Swapping side chains on a minibinder for a bacterial lipocalin-like protein

The target is a bacterial lipocalin-like domain-containing protein, with the sequence: MAVLQYSRAEDQAVIDVVSDTPDALDPTSLLGTWMNTNGASGGMAKVILTLKDGALTVRVIGADEPEPHDWGEITAAVYAKSVDSKDGMAFSATYDFGFMATHLQANVKQGVLVIASFTRFKDDSGRANYFVREFFYQP

The binder starts out as: SSPKEVRRRLKKAVEAGEPFLVKLKEKIAEGVSVNEIRAMVLGFFDYYLNGDLAKYSEEATILVEDSNDVNEQYEIAEKVYERLKEVYAQ

All structures and effects described here come from comparing computed models of the complex, and none is measured.

The first design makes the swap L42→E in the binder's second helix, where the leucine rests against F135 on a strand of the target. With this swap, binding is expected to fall far below that of the starting design, which is our reference for now. The binder no longer has a credible placement on the target, so there are no new contacts to read. The likely trouble is that a carboxylate pressed against a phenyl ring gives up its water and gets no polar partner in return.

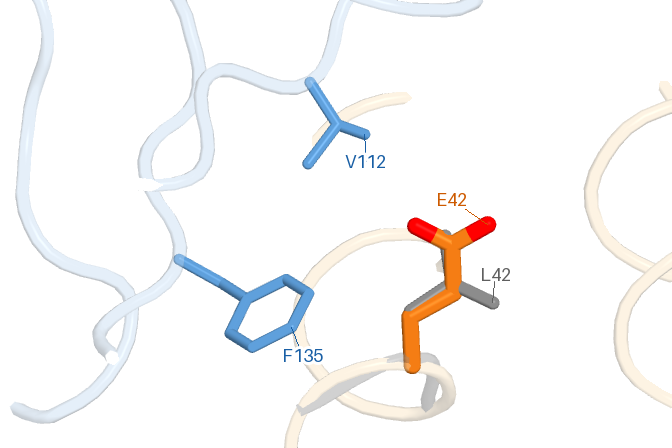
L42→E laid onto the earlier design's pose near target V112 and F135, with the old side chain in gray, the new one in orange and the target's residues in blue. Only one of the repeated predictions is pictured each time, with dashes for its possible hydrogen bonds; only those that persist from model to model count as bonds in the text.

Next comes R38→M + L42→I. The binder's R38 hydrogen-bonds to the backbone of target Q110 and lies against Q110 and V112, while L42 covers F135. This variant shows much poorer predicted binding, and the pair is dropped. The model cannot settle on a bound arrangement. Methionine has no way to donate the arginine's hydrogen bond, and isoleucine branches closer to the helix than leucine does, so it may meet the ring differently. Either swap could be responsible.

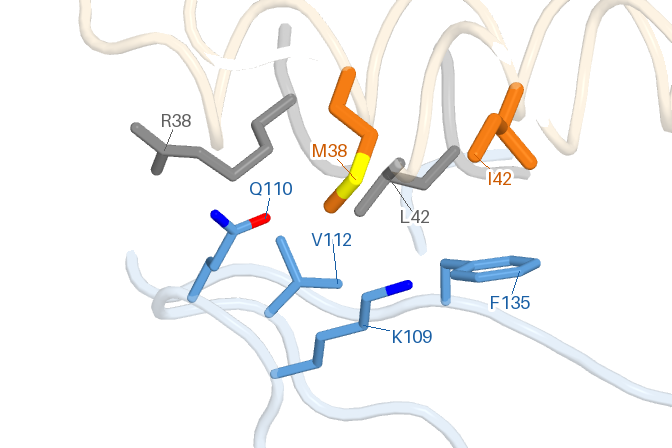
R38→M + L42→I, with target K109, Q110, V112 and F135.

V14→I + E82→K changes the binder's first and fourth helices, at positions that make no lasting contact with the target. The direction for predicted binding is upward, and this design becomes the reference. Neither new residue engages the target, so the contacts do not explain the gain. An effect on the binder's own packing or overall charge is conceivable, but we cannot assign it to one swap.

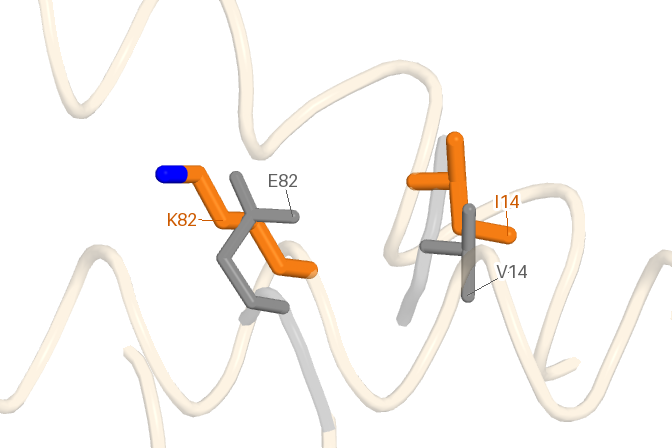
V14→I + E82→K, with no target residue close enough to draw.

D46→I replaces a second-helix aspartate that forms a salt bridge with target R133 and touches both that arginine and F135. Carrying this swap, the binder is predicted to be severely impaired relative to the reference, and the aspartate stays. No reliable complex emerges. Isoleucine might seem a reasonable neighbor for the phenyl ring, but it leaves R133 without its countercharge from the binder, which probably matters more.

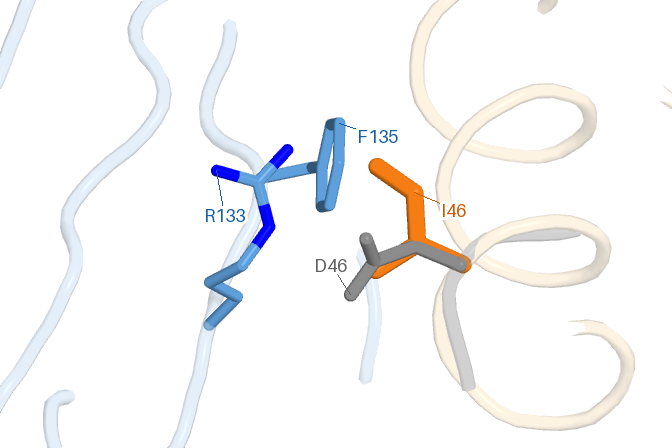
D46→I laid onto the earlier design's pose, with target R133 and F135.

One residue along, Y47→R replaces a binder tyrosine that has no consistent contact with the target. Once this swap is made, binding is expected to increase, and the arginine is carried forward in a new reference. R47 reaches N38, in a loop of the target. A long, flexible side chain with a polar tip is plausible company for an asparagine, and the gain may come from this modest extension of the interface.

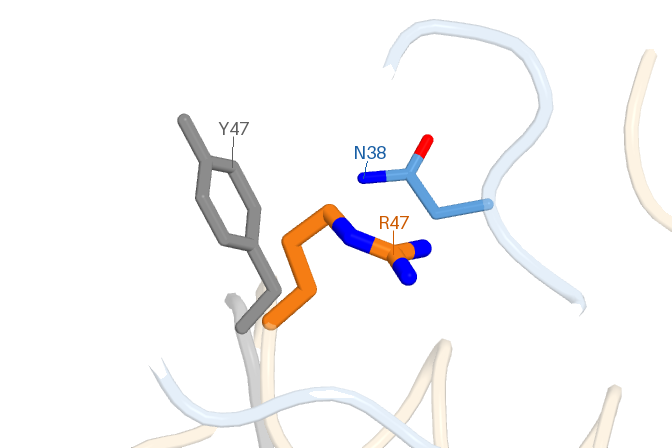
Y47→R, with target N38.

L42→A shortens the binder leucine that sits against target F135. The variant shows poorer binding in the prediction, and the reference keeps its leucine. The complex still forms, and the alanine still touches F135, but a methyl group presumably covers less of the ring. Taken with the glutamate result, this suggests that the position wants a nonpolar side chain of some size, and that losing bulk costs less than introducing a negative charge.

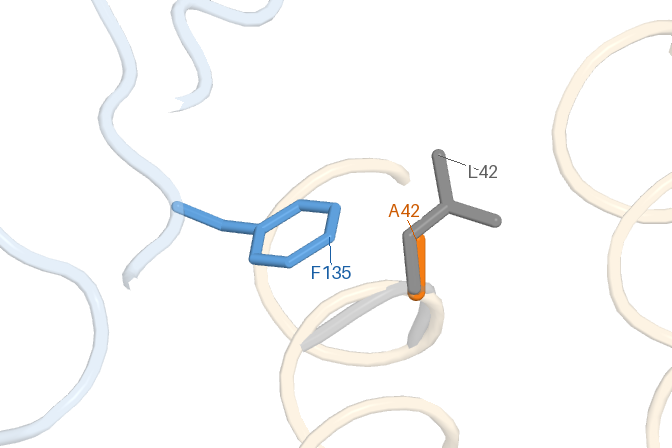
L42→A, with target F135.

R9→K exchanges one basic residue for another in the binder's first helix, where the arginine has no steady partner on the target. Predicted binding moves neither up nor down to any real degree, so the reference stands. The lysine stays clear of the target too. That is about what one would expect from a swap that preserves the charge and lies outside the interface.

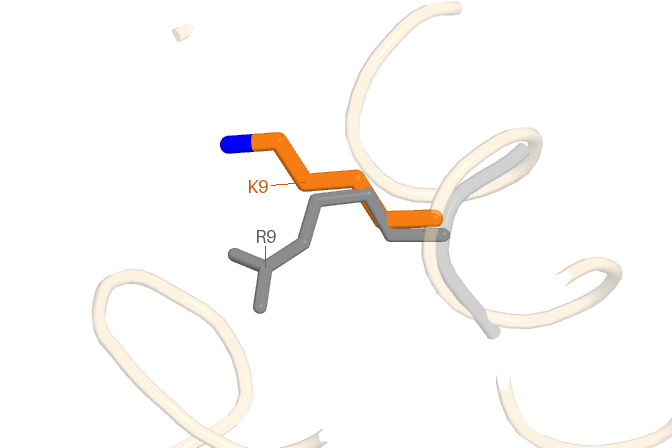
R9→K, with no target residue near enough to be shown.

E36→S + R38→M alters two residues on the binder's second helix. In the current reference E36 leans on target Y137, without the hydrogen bond it made in the starting model, and R38 holds the Q110 backbone while touching V112. With both swaps, the binder is expected to bind far less well, and neither is kept. Its position on the target becomes uncertain. Serine may be too short to reach Y137, and methionine again removes the donor for Q110. Two designs containing R38→M have now fared badly, which casts suspicion on it, though each had a second swap.

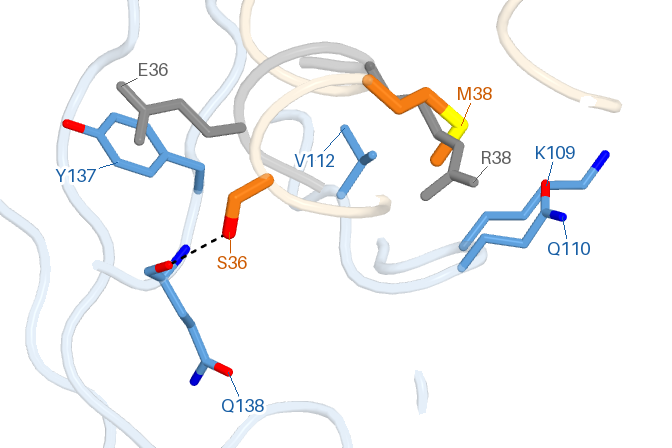
E36→S + R38→M, with target K109, Q110, V112, Y137 and Q138.

R38→S + A39→M changes the two binder residues that lie against target V112, the arginine also supplying the hydrogen bond to Q110. Once these swaps are in, binding is expected to drop steeply, and the reference is unchanged. The prediction offers no trustworthy docking. Serine is probably too short to do the arginine's job, while methionine may crowd a spot where alanine lets the helix come close to the target strand. This design cannot separate the two effects.

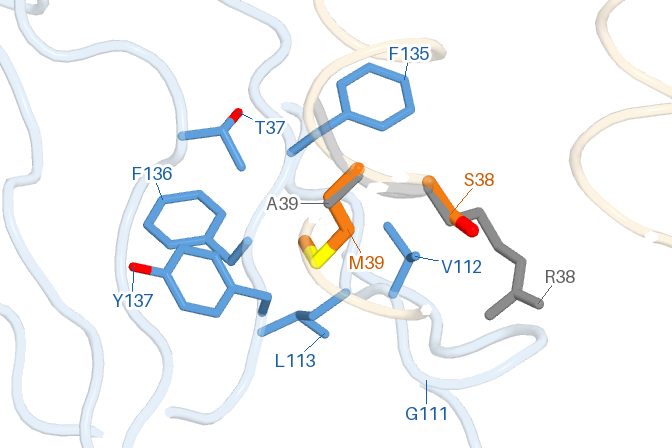
R38→S + A39→M laid onto the earlier design's pose, with target T37, G111, V112, L113, F135, F136 and Y137.

In R38→Y + M40→N, the binder exchanges the arginine beside target Q110 and V112, along with a methionine that contacts T37 in a target loop. The variant shows far weaker predicted binding and is set aside. Again there is no well-defined complex to inspect. A rigid tyrosine is unlikely to reproduce the arginine's hydrogen-bond geometry, and asparagine is shorter and more polar than methionine. Every design lacking R38 has suffered heavily, which points to an important residue without testing it alone.

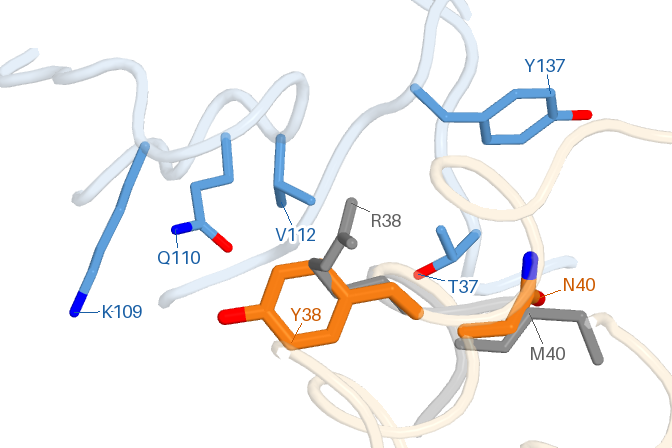
R38→Y + M40→N, with target T37, K109, Q110, V112 and Y137.

E65→R reverses a charge on the binder's third helix, where the glutamate lies against target K109 and forms a salt bridge with it. Predicted binding comes out roughly level with the reference, which keeps the glutamate. The arginine puts a positive charge near K109, yet it touches both K109 and Q110, and the position gains a backbone hydrogen bond to Q110. These additions may offset the repulsion. In any case, this salt bridge appears to be replaceable.

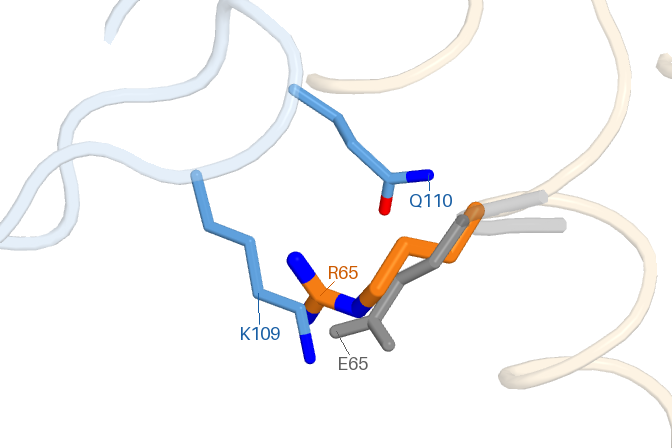
E65→R, with target K109 and Q110.

D46→E + E65→S changes both of the binder's salt-bridging acids, D46 facing target R133 and F135, and E65 facing K109. Carrying this pair, the binder is impaired in predicted binding, so neither swap goes forward. E46 keeps the bridge to R133 and contacts both R133 and F135. S65 makes a backbone hydrogen bond to Q110 but loses touch with K109. That lost contact is a reasonable explanation, although the longer acid at 46 could also fit less comfortably.

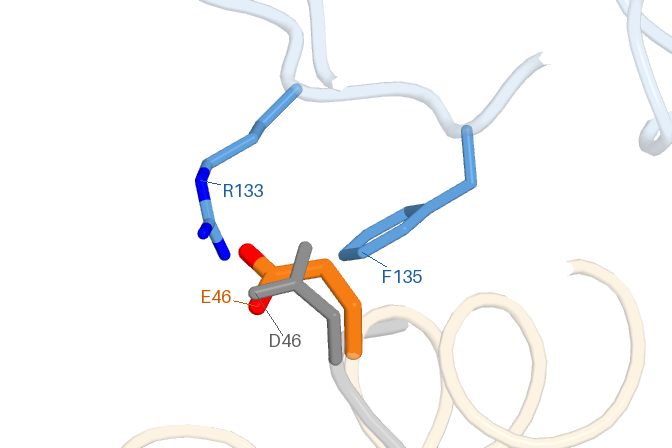
D46→E, with target R133 and F135.

A13→V + E36→R combines a first-helix position that has no regular target contact with the binder glutamate resting on target Y137. With these swaps, binding is expected to rise, and both enter the reference. V13 remains out of contact, while R36 lies against Y137 and hydrogen-bonds to it. Arginine suits a tyrosine, since it offers a long surface to the ring as well as hydrogen-bond donors. That makes R36 the more obvious source of the gain, but an indirect contribution from V13 cannot be excluded.

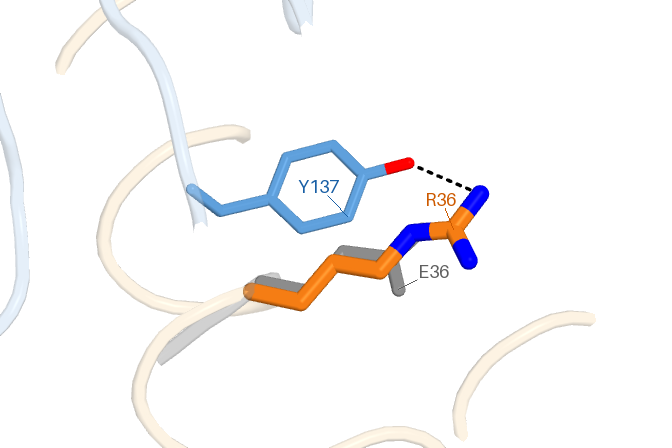
E36→R, with target Y137.

R36→H + D46→L replaces the binder's hydrogen-bonding partner for target Y137 and its salt-bridge partner for R133, which also touches F135. The variant shows a large loss of predicted binding and is discarded. The model finds no convincing way to seat the binder. Leucine, like isoleucine earlier, cannot pair with R133, and that may be enough to account for the result. The shorter reach of histidine could add to the damage.

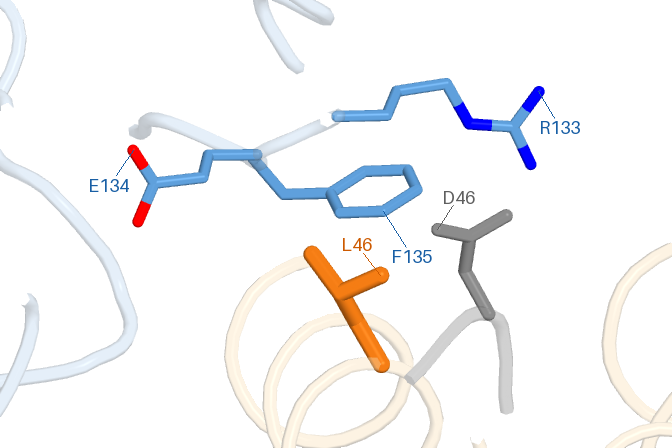
D46→L, with target R133, E134 and F135.

E65→Y puts an aromatic ring in place of the binder glutamate that pairs with target K109. The trend in predicted binding is upward, and the tyrosine joins the reference. Y65 lies against K109 and Q110, with a backbone hydrogen bond to Q110. Arginine and serine at this position also made such a bond, so it is unlikely to explain the gain alone. More probably, tyrosine gives the long lysine and glutamine side chains a broad surface, which serine lacks, without the like charge that arginine brings.

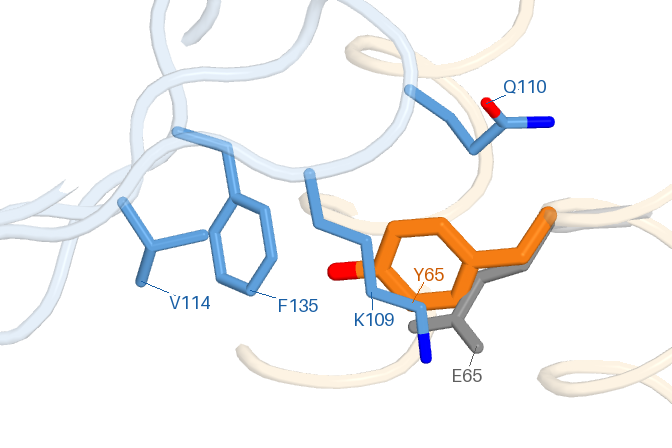
E65→Y, with target K109, Q110, V114 and F135.

N35→D changes a second-helix asparagine of the binder that nestles against G111 in a target loop. Carrying this swap, the binder is predicted to bind much more weakly than the reference, and the asparagine is retained. No dependable binding mode remains. The two side chains are nearly the same size, so chemistry is the likelier cause. Contact with glycine means a close approach to the target backbone, where a carboxylate could lose water and face carbonyl oxygens to which it cannot donate a hydrogen bond.

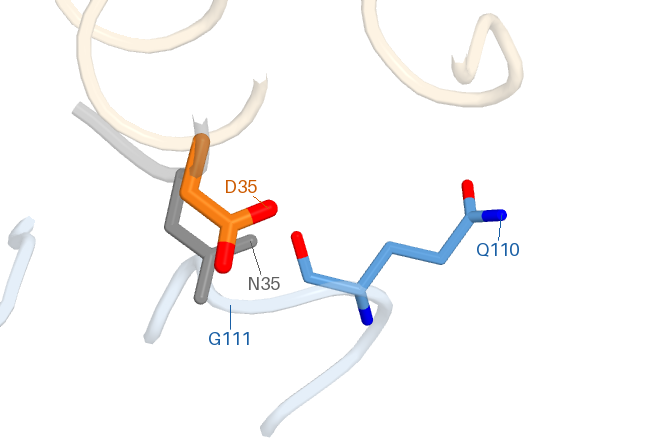
N35→D, with target Q110 and G111.

The best design overall carries A13→V + V14→I + E36→R + Y47→R + E65→Y + E82→K. It is predicted to bind far better than the starting design, and its interface is modelled with confidence.

Its sequence is: SSPKEVRRRLKKVIEAGEPFLVKLKEKIAEGVSVNRIRAMVLGFFDRYLNGDLAKYSEEATILVYDSNDVNEQYEIAEKVYKRLKEVYAQ

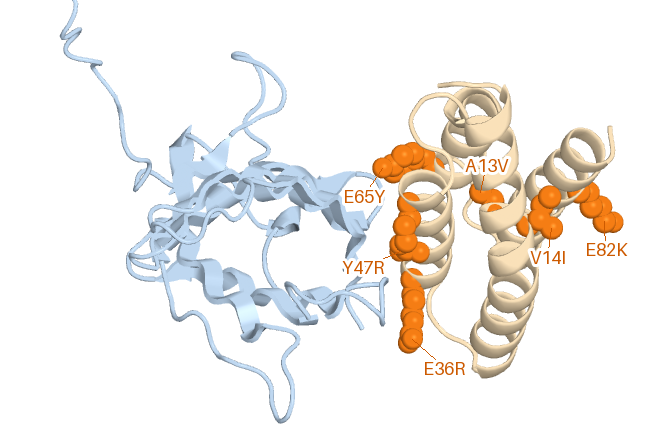
The whole final complex, with the target in pale blue, the binder in pale orange and the side chains that differ from the start as orange spheres.

The predictions favor a binder whose second helix lies across the target's strands and neighboring loops. The clearest preferences, each tested by single swaps, are a neutral asparagine at binder position 35 against target G111, leucine at 42 against F135, and aspartate at 46 to pair with R133. The models also favor keeping arginine at 38 for the Q110 backbone, a small alanine at 39 against V112, and methionine at 40 against T37, though these were only changed in pairs.

Around that core, the predictions favor long or broad side chains: arginine at binder position 47 reaching target N38, tyrosine at 65 against K109 and Q110, and probably arginine at 36 on Y137. The swaps at 13, 14 and 82 accompany predicted gains but have no contacts to explain them. The changes to avoid are an acid at 35 or 42, a shortened side chain at 42, a hydrophobic replacement for the acid at 46, and probably any loss of the arginine at 38.